A leucine on a helix of the target offers a greasy side chain amid charged and polar neighbors, and the starting nanobody is modelled right over it. The target is a LexA repressor DNA-binding domain-containing protein from Hyphomicrobiales, possibly just one domain of it.

Target sequence: MGLTQRQADCLRVIRERLAQSGVPPTYDEICLQLGVASKSTVARLVDALVERGHLRRMPHLARGLALAGEFSAKAEAGLSRLQERMGCSRAELVRRAVEDFVAREVQQ

Starting nanobody: QLQLVESGGGLVQAGGSLRLSCTASGSTSLMGWFRQGPGKEREFVAYISEDGSNTYYADSVKGRFTISRDNAKNTLYLQMNSLKSEDTAVYYCAAFSSSNSNEAVWGKGTRVTVSS

Nothing here is measured; every structure and every effect is a prediction. Residues are numbered sequentially along each chain, not by an antibody scheme.

That leucine is target Leu32, and the binder surrounds it with Leu30, Phe34 and Phe96. Binder Tyr47 and Tyr56 meet a polar patch of target Arg17, Gln20, Glu29 and Gln33, while binder residues 101 to 103 run along target Ser38, Lys39 and Ser40. Each variant makes one replacement in the best design so far and is compared with it.

## Tyrosine at 54

What does the larger side chain of N54Y do at the rim of the interface?

Result: It is predicted to be harmful. Binder Asn54 only grazes target Arg17 and Arg63, and with tyrosine the nanobody cannot be placed reliably. The ring may be hard to accommodate.

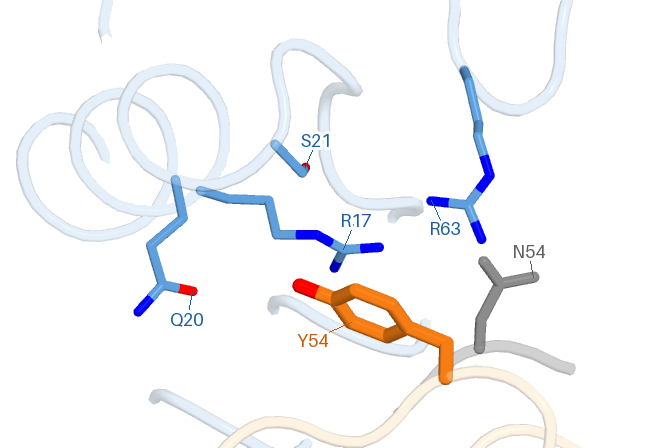
N54Y near target Arg17 and Arg63, with the old side chain gray, the new one orange and target residues blue. In every panel, a dashed line is a polar contact in that particular model; only those that persist from model to model count as bonds in the text.

## Leucine at 96

Can another hydrophobic side chain stand in for the ring in F96L?

Result: The prediction is harmful. Binder Phe96 rests against target Asp28, Cys31, Leu32 and Lys39, while the variant has no dependable docking. Leucine probably cannot cover the same broad surface.

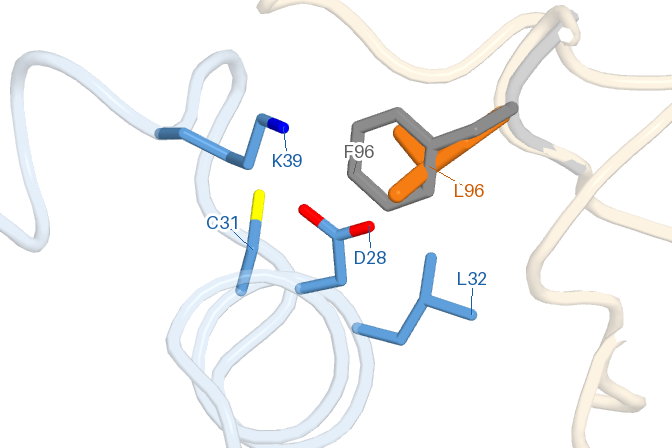
F96L laid onto the earlier design's pose, with target Asp28, Cys31, Leu32 and Lys39.

## Aspartate at 102

What happens when N102D turns an amide into an acid?

Result: This replacement is predicted to be helpful and is carried forward. Like asparagine, binder Asp102 pairs backbone to backbone with target Lys39 and hydrogen-bonds to Ser40. It adds bonds to target Ser38 and the Ser40 backbone, plausibly because a carboxylate is a good acceptor for hydroxyl and backbone NH groups. Elsewhere, binder Asn54 gains a hydrogen bond to target Glu29.

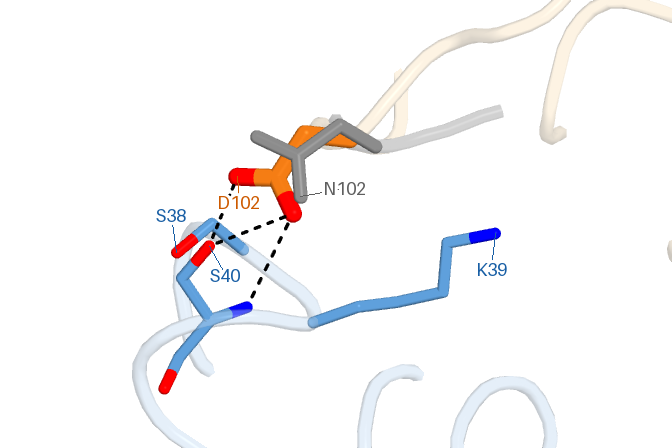
N102D beside target Ser38, Lys39 and Ser40.

## Alanine at 31

Does shortening a side chain with M31A matter?

Result: Yes, it is predicted to be harmful. Both residues merely brush target Leu32, though binder Asn54 loses its bond to target Glu29. Methionine may help by supporting the nanobody's own structure.

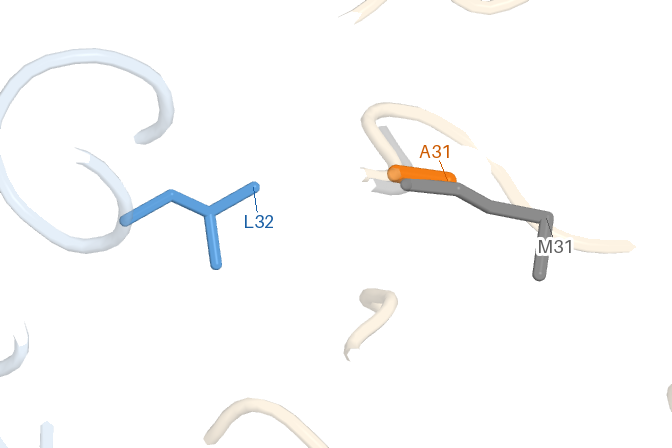
M31A near target Leu32.

## Glutamine at 47

How does Y47Q, trading a ring for a flexible amide, fare?

Result: It comes out as helpful in the prediction and joins the best design so far. Binder Tyr47 hydrogen-bonds to target Arg17 and Glu29. Glutamine keeps the Arg17 bond and still lies against Glu29, but now bonds to that residue's backbone, which may give a snugger fit. The gain comes despite losing the bond between binder Asn54 and target Glu29.

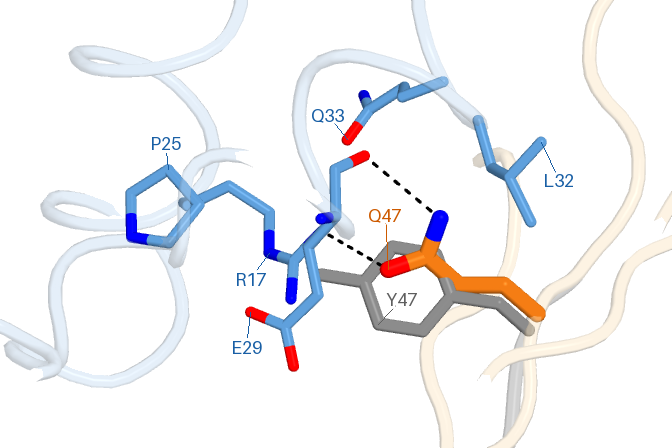
Y47Q among target Arg17, Glu29, Leu32 and Gln33.

## Alanine at 32

Is there room for the methyl group of G32A?

Result: The replacement is predicted to be very harmful. Binder Gly32 lies just within reach of target Leu32, and alanine leaves no trustworthy model of the complex. Even a methyl may crowd the surrounding side chains.

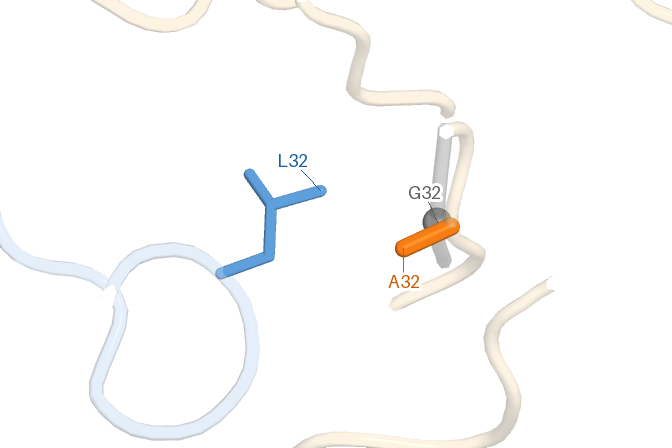
Binder G32A next to target Leu32.

## Proline at 97

What does S97P do, right after binder Phe96?

Result: Proline is predicted to be helpful, and it stays. Neither residue makes lasting contact with the target. However, the backbone of binder Ser99 gains a hydrogen bond to target Lys39, while binder Ala104 loses its backbone pairing with target Ala37. Proline restricts the backbone, so it may favor a loop shape that suits the site.

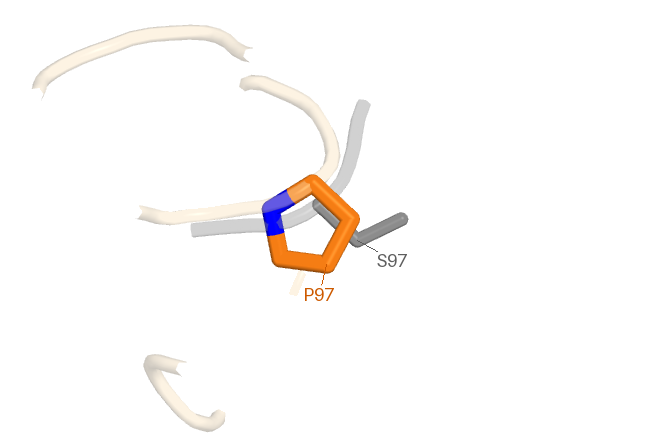
S97P, with no target residue close enough to be drawn.

## Aspartate at 56

How does an acid near target Arg17 fare in Y56D?

Result: The predicted effect is strongly harmful. Binder Tyr56 lies across target Arg17, Gln20 and Gln33, and with aspartate the placement becomes uncertain. A complementary charge apparently cannot replace the ring's reach and surface.

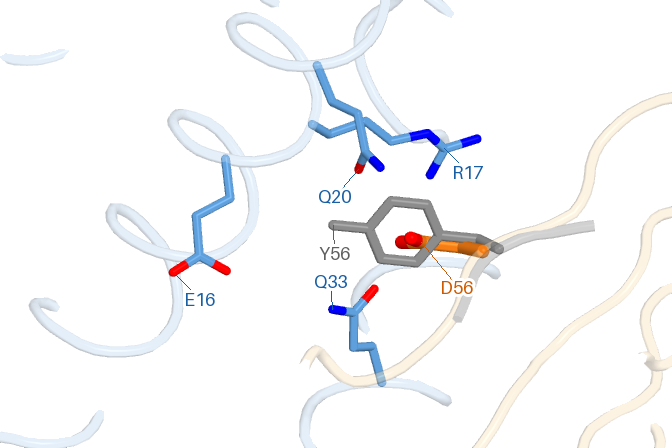
Y56D with target Glu16, Arg17, Gln20 and Gln33.

## Isoleucine at 31

What about M31I, which keeps the position bulky and hydrophobic?

Result: It is predicted to be very harmful. Contact with target Leu32 stays marginal, but binder Phe34 and Trp106 both lose touch with target Gly35. Since alanine also does worse, methionine's long, unbranched shape may help position the binding face.

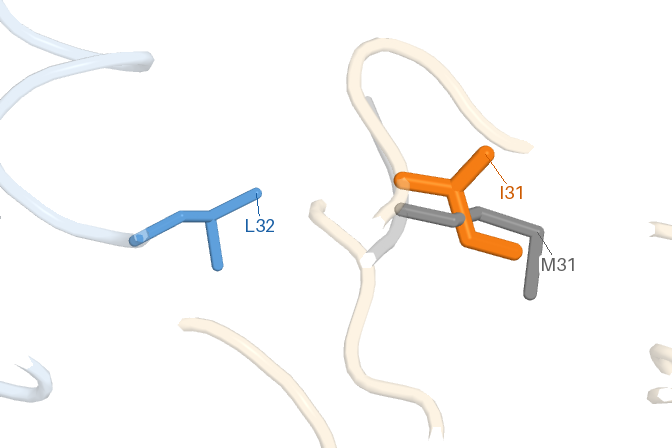
M31I near target Leu32.

## Asparagine at 56

Does a neutral amide, Y56N, suit the polar patch?

Result: The prediction is severely harmful. Binder Asn56 hydrogen-bonds to target Arg17 and Gln33 and still leans on Arg17, but tyrosine's packing against Gln20 and Gln33 is gone. Binder Gln47 also loses its bond to target Arg17, and binder Phe34 leaves target Gln33 and Gly35. The new bonds seem a poor exchange for the ring.

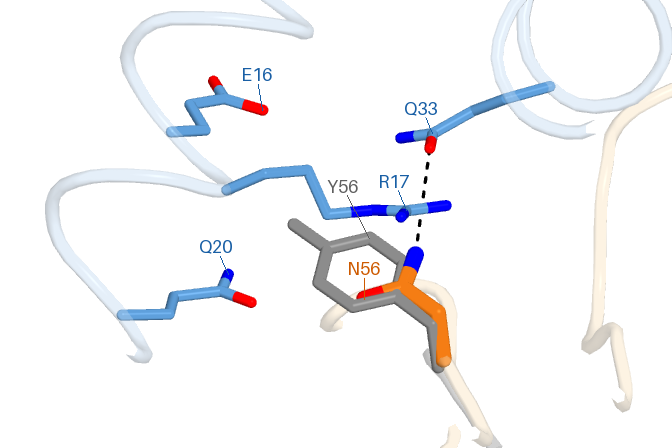
Y56N with target Glu16, Arg17, Gln20 and Gln33.

## Tyrosine at 101

Can the binder loop take a ring with S101Y?

Result: This variant is predicted to be very harmful. The backbone at position 101 still bonds to target Lys39, but that of binder Ser99 no longer does. The added bulk may distort the loop.

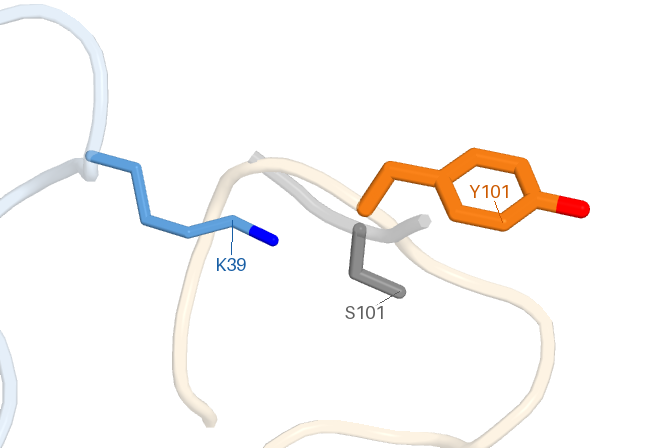
S101Y beside target Lys39.

## Isoleucine at 32

What if G32I puts a hydrophobic side chain near the target's leucine?

Result: A strongly harmful effect is predicted. Glycine's slight contact with target Leu32 gives way to an unreliable docking. Together with G32A, this suggests there is no room for a side chain.

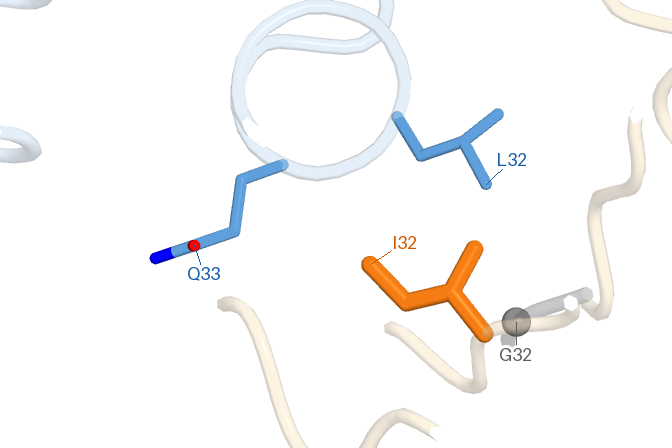
Binder G32I with target Leu32 and Gln33.

## Glutamate at 96

How does F96E, a negative charge near target Lys39, turn out?

Result: It is predicted to be severely harmful. The complex can no longer be modelled with confidence. Glutamate would probably sit badly against target Cys31 and Leu32, which the ring covers, and might repel Asp28.

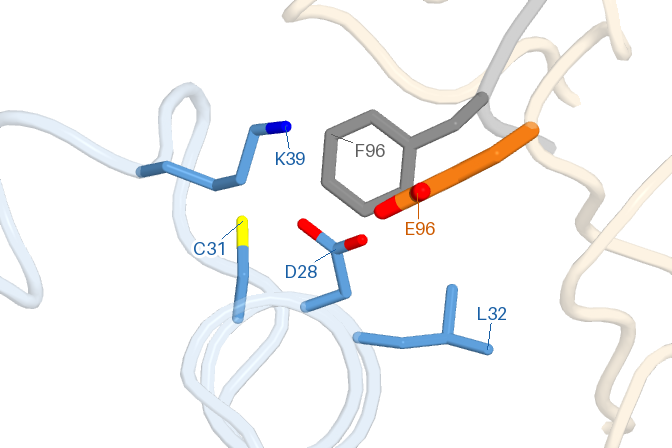
F96E with target Asp28, Cys31, Leu32 and Lys39.

## Arginine at 47

Does Q47R suit a position next to target Glu29?

Result: Arginine is predicted to be very harmful. Binder Gln47 bonds to target Arg17 and the Glu29 backbone, whereas the variant finds no convincing placement. Arginine's length and its repulsion from Arg17 are plausible causes.

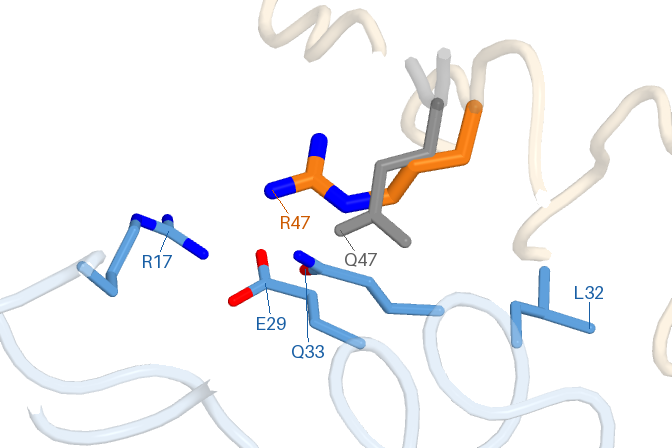
Q47R among target Arg17, Glu29, Leu32 and Gln33.

## Tyrosine at 47

With binder Pro97 in place, what does the reversal Q47Y do?

Result: Going back is predicted to be harmful. Tyrosine again bonds to target Arg17 and Glu29, but lacks glutamine's bond to the Glu29 backbone. Binder Phe34 loses contact with target Gln33 and Gly35, as does binder Trp106 with Gly35. The ring may hold these surfaces apart.

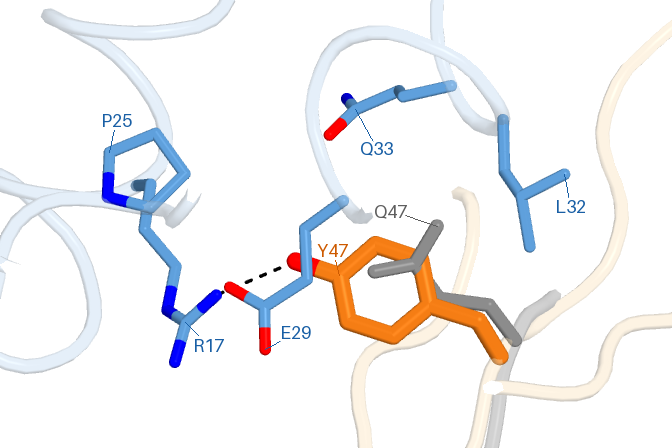
Q47Y among target Arg17, Glu29, Leu32 and Gln33.

## Arginine at 96

How does F96R, a positive charge near target Asp28, turn out?

Result: The replacement is predicted to be highly harmful. Binder Arg96 forms a salt bridge with target Asp28, but sits close to the positive Lys39 and gives up the ring's packing. The backbone of binder Ser101 also loses its bond to Lys39. These costs appear to outweigh the salt bridge.

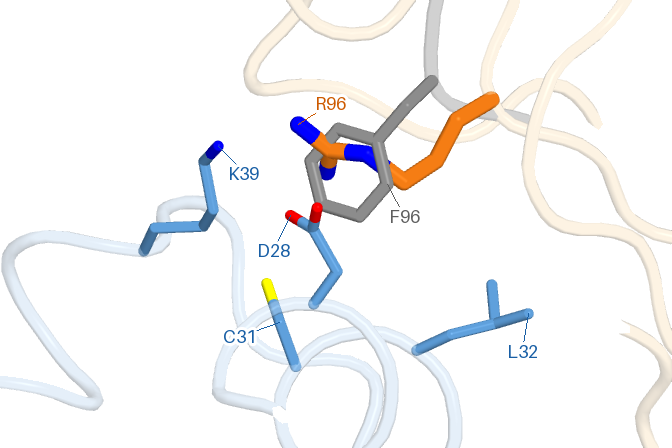
F96R with target Asp28, Cys31, Leu32 and Lys39.

## What this target wants

The best design overall combines N102D, Y47Q and S97P. It is predicted to be far better than the start, though confidence in its modelled interface is only moderate.

Final sequence: QLQLVESGGGLVQAGGSLRLSCTASGSTSLMGWFRQGPGKEREFVAQISEDGSNTYYADSVKGRFTISRDNAKNTLYLQMNSLKSEDTAVYYCAAFPSSNSDEAVWGKGTRVTVSS

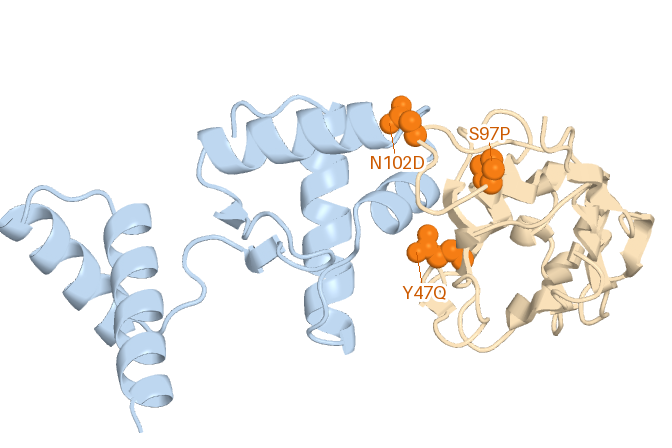
The final complex, target pale blue and binder pale orange, with the side chains from Y47Q, S97P and N102D as orange spheres.

The predictions favor a hydrophobic cover for target Leu32, made of binder Leu30, Phe34 and Phe96, with an aromatic ring at 96 preferred to leucine or either charge. They also favor binder Tyr56 spread across target Arg17, Gln20 and Gln33. Binder Phe44, Glu103 and Trp106 add contacts, although they, like Leu30 and Phe34, are never varied.

For polar contacts, the predictions favor a neutral glutamine at binder position 47, linking target Arg17 and the Glu29 backbone, and an aspartate at 102 facing target Ser38 and Ser40. Binder Met31, Gly32, Pro97 and a small Ser101 appear to support the fit.

The things to avoid are a side chain at binder position 32, bulky rings at 54 or 101, arginine at 47, and trading the rings at 56 or 96 for a hydrogen bond or salt bridge.